# Shaping a minibinder against a GYD domain protein

A phenylalanine sits near the end of the target's last helix, offering a broad, nonpolar ring to a binding partner. The target is a GYD domain superfamily protein from the Terrabacteria group, and the binder is a helical miniprotein of 80 residues. All structures and outcomes here are computed, so experiments could tell a different story.

Target sequence: MPYFVMLTTLTAEGRKSIMKNPGRIWEVNKEVEEMGAKILCQYALLGQYDFVNILEAANAQVIARVSSTLGARGTLVPLAMTAITMEDLIKEMQMAKAITKDFKD

Starting binder sequence: SKPKILARILEKKLPHVKNPAAAEVMRQAIEMAKQGKPVEEVLRFMMQNLPPEHQIVLRYTAPWIREGVEAGDAKEKANQ

This is the structural model for those sequences.
Amino acid sequence: MPYFVMLTTLTAEGRKSIMKNPGRIWEVNKEVEEMGAKILCQYALLGQYDFVNILEAANAQVIARVSSTLGARGTLVPLAMTAITMEDLIKEMQMAKAITKDFKD
Amino acid sequence: SKPKILARILEKKLPHVKNPAAAEVMRQAIEMAKQGKPVEEVLRFMMQNLPPEHQIVLRYTAPWIREGVEAGDAKEKANQ
């Protein structure tokens, strides 16, 4: 099942909302999972972004719906990207290196 | 020729591609290379049309593919 990274920036409205009711974060998490995106990891960040979520979902269309639904509320701006594990990337790089070596020798 | 060498490299990779959409794009890329399309045109086609996760893979593997093509071409020319 594909992986995704979602970086979130809170708007001013979103910051006010969380200060008033931090438990709202858990309510939003439940809604995300009901839409079909499983939250594997979630962290609060220091810097340019406020939250990161590592998501597992059937396809990018699920993530697009989550992003649109959350973004339309005006409390956050999501940025989603497709991800693969480092293990998978390393395996693919090792295979490519091995395959192309035959053409160098 | 460089496109022929690229086609051979991609043909070796193809059996390991499990995603049907990615395999189809790769078959099209192989055909382009067999028709003599320039290597960079074929790589650009793959980068634009592969599923996103395979585009990540290509970003990191393209340098070895290019290197293999150049070396293979030089080897062919040395043997002529």
């Amino acid at each position: 099942m594909p992986y995704f990274v979602m970086l979130t920036t809170l708007t001013a409205e979103g910051r006010k909302s969380i200060m008033k009711n931090p438990g709202r974060i858990w309510e939003v998490n439940k809604e995300v999972e009901e839409m079909g995106a499983k939250i594997l990891c979630q962290y609060a960040l220091l810097g340019q972004y406020d939250f990161v979520n590592i998501l597992e979902a059937a396809n990018a269309q699920v993530i697009a719906r989550v992003s649109s639904t959350l973004g339309a509320r005006g409390t956050l701006v999501p940025l989603a990207m497709t991800a693969i594990t480092m293990e998978d990337l390393i395996k693919e790089m090792q295979m490519a290196k091995a395959i192309t070596k035959d053409f160098k020798d | 020729s460089k496109p022929k060498i690229l086609a051979r490299i991609l043909e070796k990779k193809l059996p390991h591609v499990k995603n049907p959409a990615a395999a189809e794009v790769m078959r099209q890329a192989i055909e382009m290379a067999k028709q003599g399309k320039p290597v960079e045109e074929v790589l650009r086609f793959m980068m634009q049309n592969l599923p996103p996760e395979h585009q990540i893979v290509l970003r990191y593997t393209a340098p070895w593919i290019r290197e293999g093509v150049e070396a293979g071409d030089a080897k062919e020319k040395a043997n002529q």

That phenylalanine is the target's Phe103. In the starting model, the binder's first helix rests against it, while the binder's fourth helix runs from the target's Thr82 to its terminal Asp105. Each mutant alters the binder in the best design so far and is compared with that design.

## The binder's fourth and second helices

What happens with tyrosine in place of Trp64 and alanine in place of Gly72? The mutant ranks higher, and both changes carry forward. Tyr64 keeps tryptophan's contacts with the target's Met93 and Lys97 and adds Ala96, while Ala72 settles against the Phe103 ring that glycine only grazed. Closer packing may outweigh the loss of the binder's Ile5 contact with Phe103 and its Lys13 salt bridge to Glu92, though neither change can be credited alone.

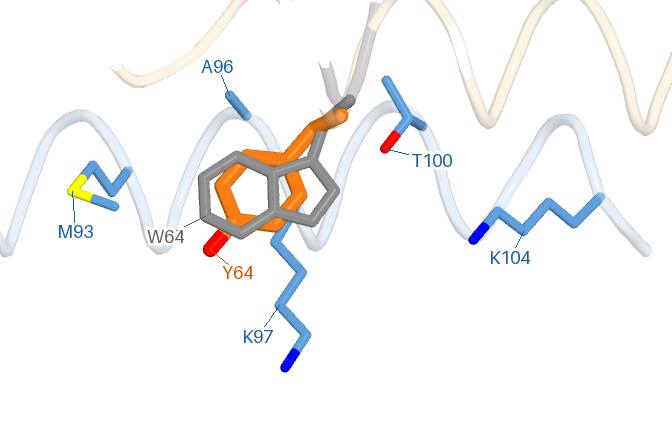
Tyrosine in place of Trp64 near the target's Met93, Ala96 and Lys97, with the old side chain gray, the new one orange and target residues blue. Here and below, any dashes link polar atoms that lie close in one sampled model; only those that persist from model to model count as bonds in the text.

Does glutamate in place of Ala21 make a difference? The ranking holds about level, and alanine stays. Neither side chain makes lasting contact with the target from this spot in the second helix, which probably explains the indifference.

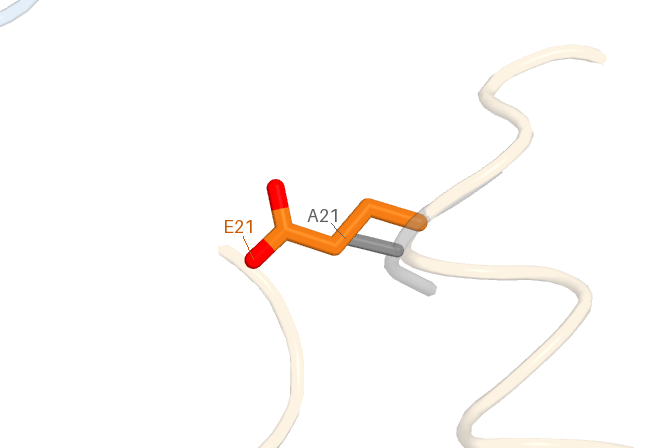
Glutamate in place of Ala21, with no target residue close enough to draw.

## Around the target's Thr82 and Ile84

How does the binder fare with isoleucine in place of His16 and glutamine in place of Glu53? Computed binding goes down, so neither is kept. Ile16 meets the target's Met95 as histidine did, and Gln53, like glutamate, only skims the area around Thr82 and Ile84. The binder's Lys13 regains its salt bridge while Lys75 stops packing against Asp105, leaving no clear cause.

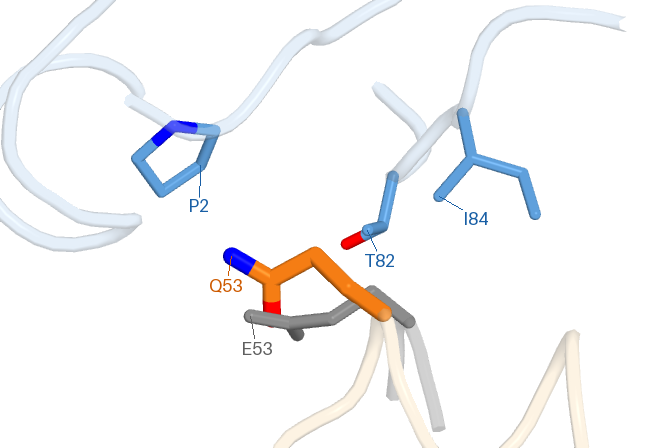
Glutamine in place of Glu53 beside the target's Pro2, Thr82 and Ile84.

What about leucine in place of Glu53 with valine in place of Ala71? This mutant ranks far lower and is dropped. Glu53 lay lightly against the target's Thr82 and Ile84, and Ala71 against Lys104. With both replaced, no reliable bound arrangement emerges, so there are no new contacts to interpret.

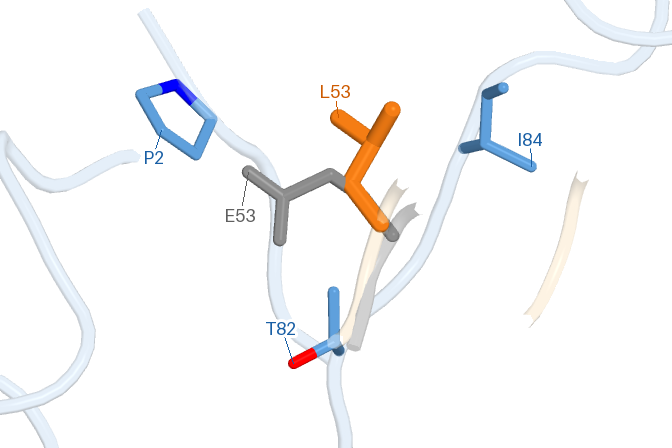
Leucine in place of Glu53 near the target's Pro2, Thr82 and Ile84.

What does methionine in place of Glu53 do by itself? It lowers computed binding and is set aside. Methionine makes firmer contact than glutamate, lying against the target's Pro2 and Ile84, so extra nonpolar contact does not guarantee a gain. Perhaps this edge of the site suits a charged, water-exposed side chain.

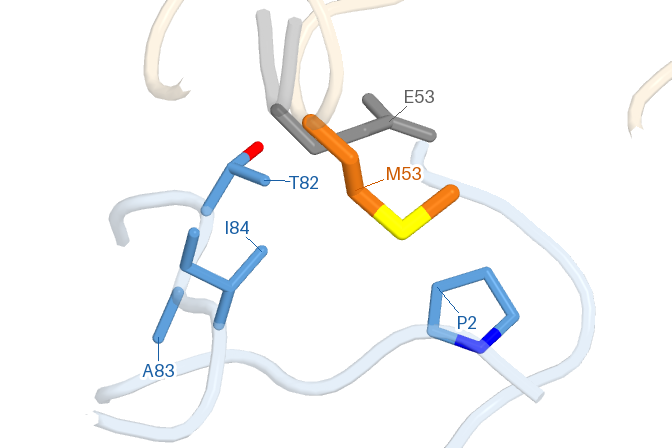
Methionine in place of Glu53 with the target's Pro2, Thr82, Ala83 and Ile84.

How do valine in place of Glu53 and phenylalanine in place of Ala72 compare? The pair ranks lower and is discarded. Val53 leans on the target's Ile84 and Phe72 on Phe103, but the binder's Lys75 no longer packs against Asp105. Valine's weak preference for helices or crowding by the new ring could be responsible.

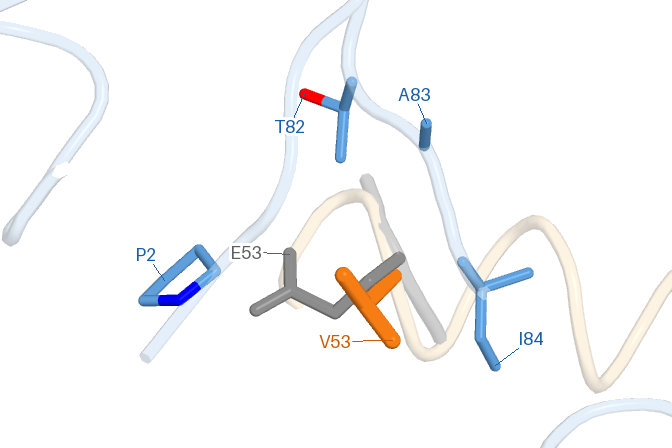
Valine in place of Glu53 near the target's Pro2, Thr82, Ala83 and Ile84.

What follows from tryptophan in place of His16 and leucine in place of Ile56? Computed binding drops sharply, and both are rejected. His16 had touched the target's Met95, and Ile56 its Ala83 and Ile84, but the mutant cannot be placed with confidence. Either the larger ring or leucine's different branching might spoil the fit.

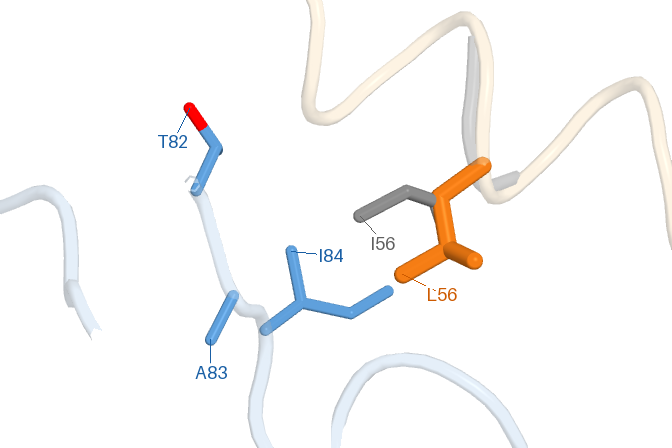
Leucine in place of Ile56, laid onto the earlier design's pose beside the target's Thr82, Ala83 and Ile84.

## From the target's tail to its strand

Where do valine in place of Ala71 and proline in place of Lys75 leave the design? It ranks lower, so the old residues remain. Val71 still meets the target's Lys104, but Pro75 gives up lysine's packing against Asp105 and its hydrogen bond to that residue's backbone. This loss is a plausible cause, despite the return of the binder's Lys13 salt bridge, and proline also tends to break helices.

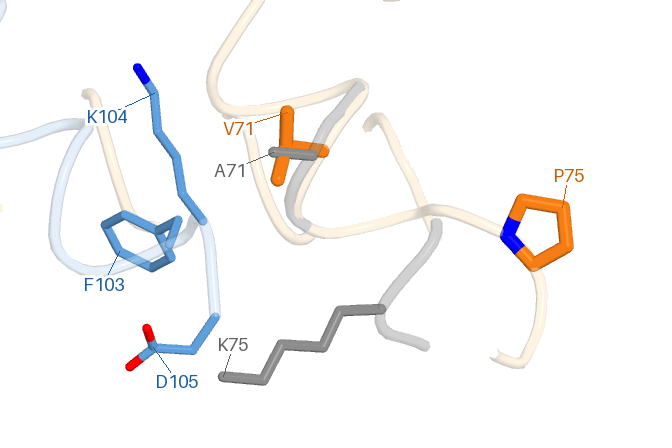
Valine in place of Ala71 and proline in place of Lys75 near the target's Phe103, Lys104 and Asp105.

Does isoleucine in place of Val57 matter? Computed binding is essentially unchanged, and valine is retained. Both rest against the target's Glu92, so the extra carbon seems to find nothing more to do.

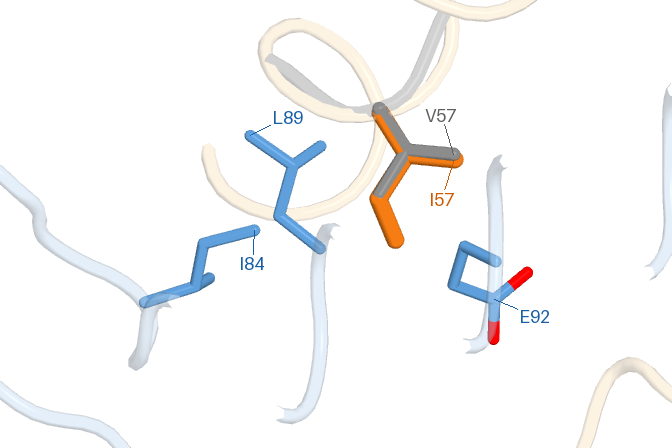
Isoleucine in place of Val57 with the target's Ile84, Leu89 and Glu92.

What comes of isoleucine in place of both Arg8 and Ala71? Down goes computed binding, and neither change survives. Ile8 keeps arginine's contact with the target's Phe103, which the binder's Ile5 also rejoins. However, Ile71 loses hold of Lys104, and the binder's Lys75 stops packing against Asp105, suggesting a poorer fit along the target's tail.

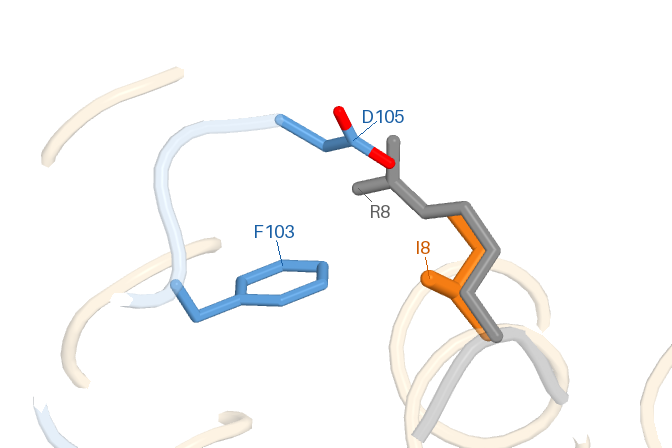
Isoleucine in place of Arg8 near the target's Phe103 and Asp105.

How does the design respond to threonine in place of Ile56 and proline in place of Ala71? It ranks much lower, and the pair is abandoned. No dependable complex is predicted. Threonine brings a polar group where isoleucine covered the target's nonpolar Ala83 and Ile84, and proline may kink the helix beside Lys104. Either could be enough.

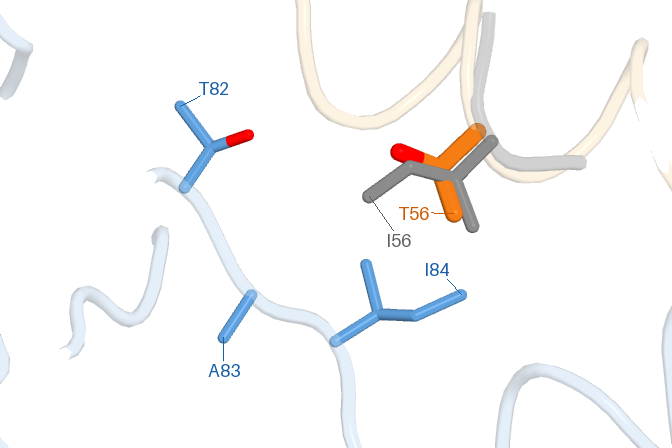
Threonine in place of Ile56 beside the target's Thr82, Ala83 and Ile84.

## Facing the target's Thr100

What is the effect of valine in place of Met26 and alanine in place of Gly68? Computed binding goes up, and both join the best design so far. Position 26 has no stable target contact either way. Ala68 sits against the target's Thr100, where glycine only brushed the surface, while the binder's Ile9 leaves Thr100 and Glu67 gains packing against Lys104. Alanine may fill a gap and steady the helix, although an internal effect of Val26 remains possible.

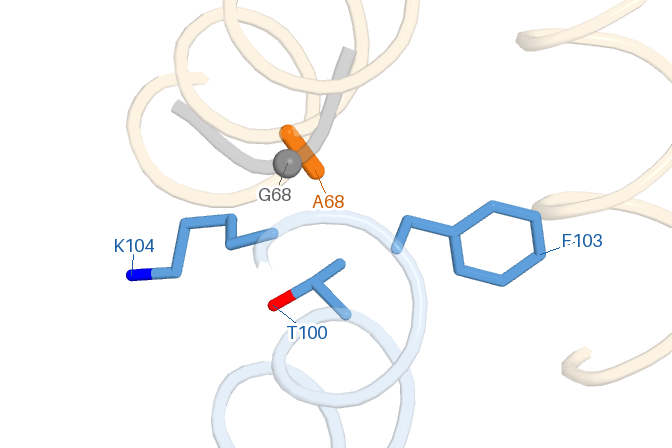
Alanine in place of Gly68 near the target's Thr100, Phe103 and Lys104.

What happens with asparagine in place of Tyr64 and aspartate in place of Glu67? The mutant ranks lower and is not adopted. Asn64 hydrogen-bonds to the target's Thr100, Lys104 and Ala96 backbone, but loses the ring's contact with Met93. The shorter Asp67 scarcely reaches Lys104, and glutamate's salt bridge disappears. The new hydrogen bonds apparently do not repay these losses.

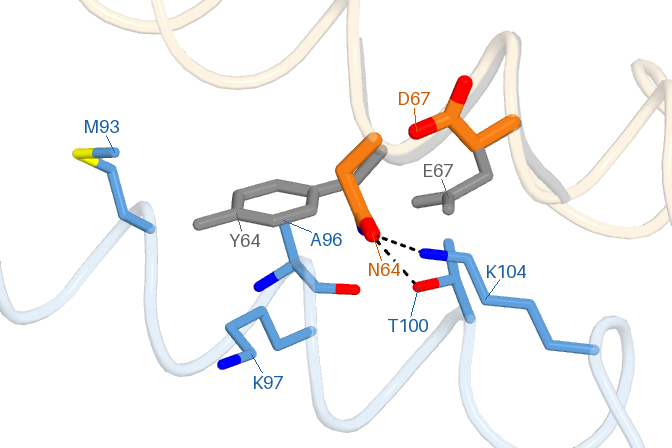
Asparagine in place of Tyr64 and aspartate in place of Glu67 with the target's Met93, Ala96, Thr100 and Lys104.

How does phenylalanine in place of Lys13 fare? It ranks higher and becomes part of the best design so far. Lysine only just reached the target's Ile99, whereas the ring lies across Ala96, Ile99 and Thr100. Covering this largely nonpolar patch seems worth more than the binder's Lys12 contact with Ile99 and salt bridge to Asp102, both of which vanish.

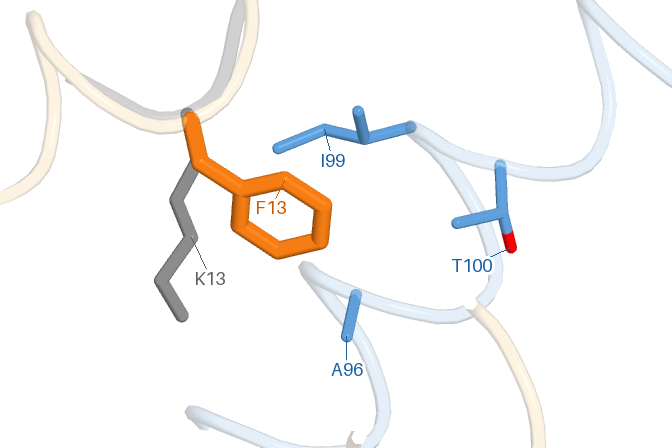
Phenylalanine in place of Lys13 beside the target's Ala96, Ile99 and Thr100.

## The rim and middle of the site

What about aspartate in place of Glu53 with tyrosine in place of Glu67? Computed binding falls steeply, so both glutamates stay. Asp53 remains at the fringe of the target's Thr82 and Ile84. Tyr67 touches Lys104 but cannot form a salt bridge, and the binder's Tyr64 slips off Ala96. The missing charge pair is a likely contributor, though aspartate also suits helices less well than glutamate.

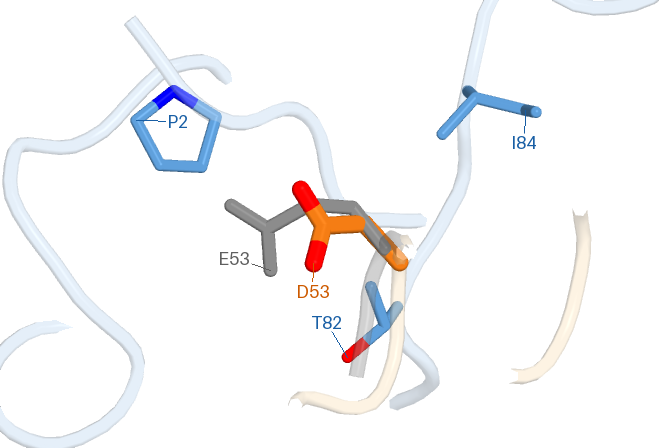
Aspartate in place of Glu53 near the target's Pro2, Thr82 and Ile84.

Where does phenylalanine in place of both Arg8 and Pro52 lead? The result ranks far lower and is not kept. Phe8 meets the target's Phe103 and Phe52 its Thr82, just as the old residues did, and the binder's His16 gains Ile99. These contacts do not explain the fall.

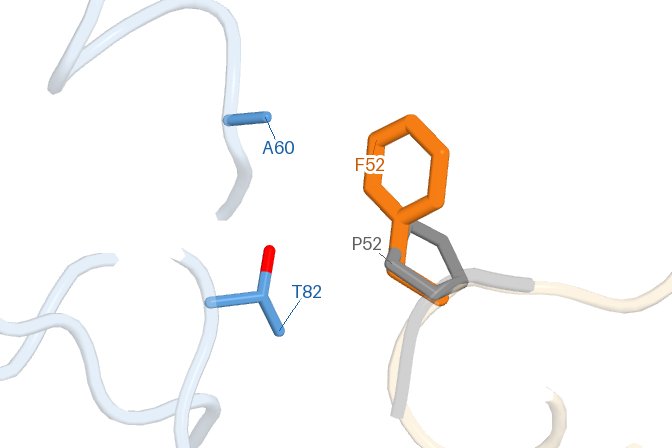
Phenylalanine in place of Pro52 with the target's Ala60 and Thr82.

Does asparagine in place of Pro52 alter the picture? The two designs rank about equally, and proline remains. Asparagine keeps the contact with the target's Thr82 and adds a hydrogen bond, which may merely replace bonds to water.

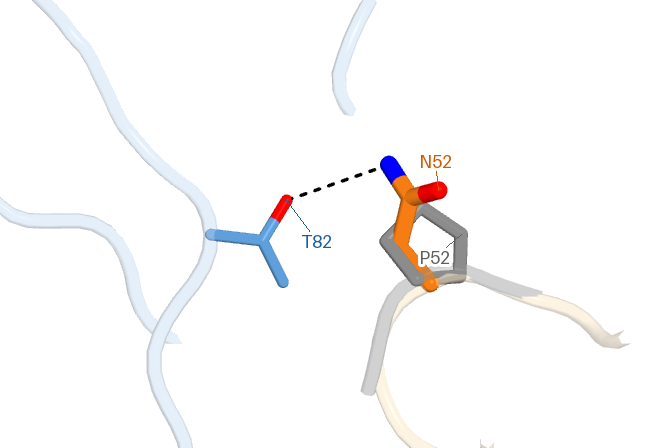
Asparagine in place of Pro52 beside the target's Thr82.

What results from tryptophan in place of Ile9 and lysine in place of Ala68? Computed binding goes down a long way, and both are discarded. Ile9 had rested on the target's Phe103 and Ala68 on Thr100, but the mutant has no trustworthy bound position. The larger side chains may overcrowd this closely packed area.

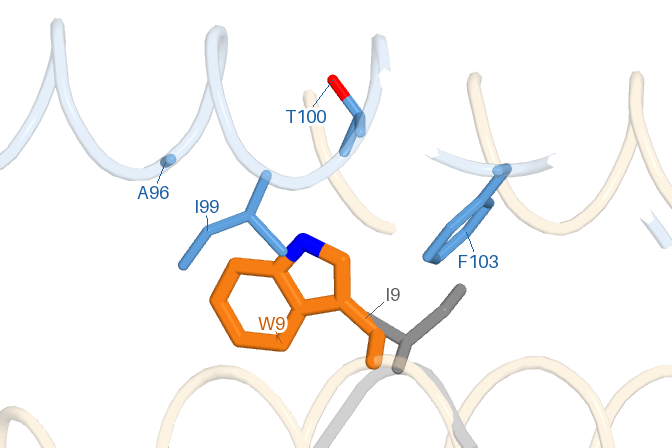
Tryptophan in place of Ile9 near the target's Ala96, Ile99, Thr100 and Phe103.

How do tyrosine in place of His16 and valine in place of Tyr64 perform? They rank lower together and are left behind. Tyr16 extends from the target's Met95 to Ile99, while Val64 keeps Ala96, Lys97 and Thr100 but loses Met93. Asparagine lost that same contact, hinting that position 64 needs a ring's reach.

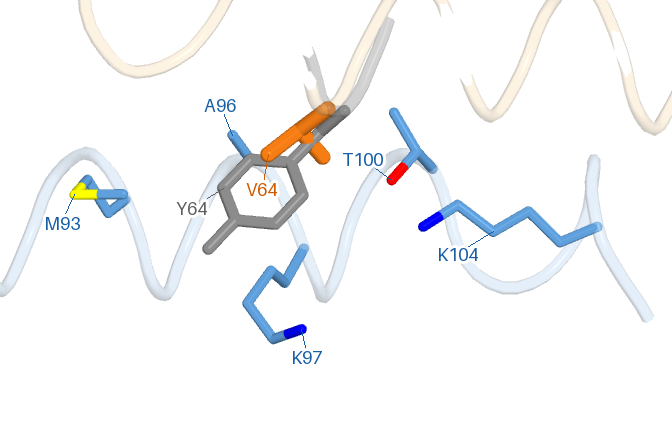
Valine in place of Tyr64 with the target's Met93, Ala96, Lys97 and Thr100.

## What this target wants from a binder

The best design overall carries Phe13, Val26, Tyr64, Ala68 and Ala72. It ranks far higher than the start, and its interface is predicted with confidence.

Final binder sequence: SKPKILARILEKFLPHVKNPAAAEVVRQAIEMAKQGKPVEEVLRFMMQNLPPEHQIVLRYTAPYIREAVEAADAKEKANQ

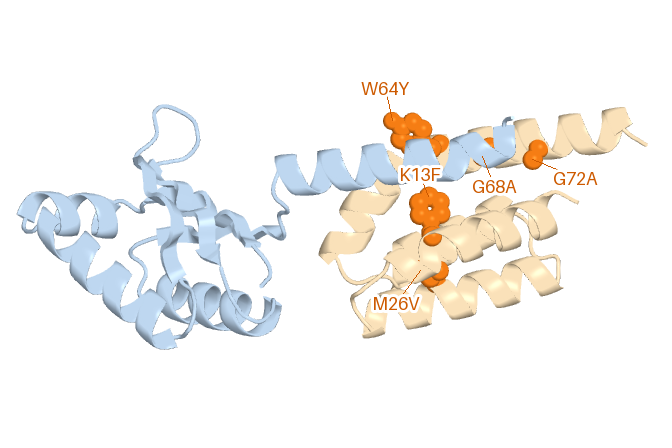
The whole final complex, with the target pale blue, the binder pale orange and side chains that differ from the start as orange spheres.

The predictions favor aromatic rings over the target's last helix: the binder's Phe13 on Ala96, Ile99 and Thr100, the only gain traced to a single change, and Tyr64 reaching from Met93 to Thr100. They also favor small alanines at binder positions 68, 71 and 72, and charged side chains at the tail, with Glu67 pairing with the target's Lys104 and Lys75 bonding to Asp105.

The binder's Arg8, Ile9 and Lys12 surround the target's Phe103, His16 meets Met95, and Ile56 covers Thr82 through Ile84. The binder's Tyr60 and Thr61 rest on Met93, though neither was varied. Binder positions 21, 52 and 57 each tolerate a modest substitution without predicted gain.

The predictions argue against replacing the binder's Glu53 or Ile56, removing the salt bridge at 67, adding bulk at 9, 68, 71 or 72, and putting proline late in the fourth helix. Most of these cautions come from paired changes, so the share owed to each position is uncertain.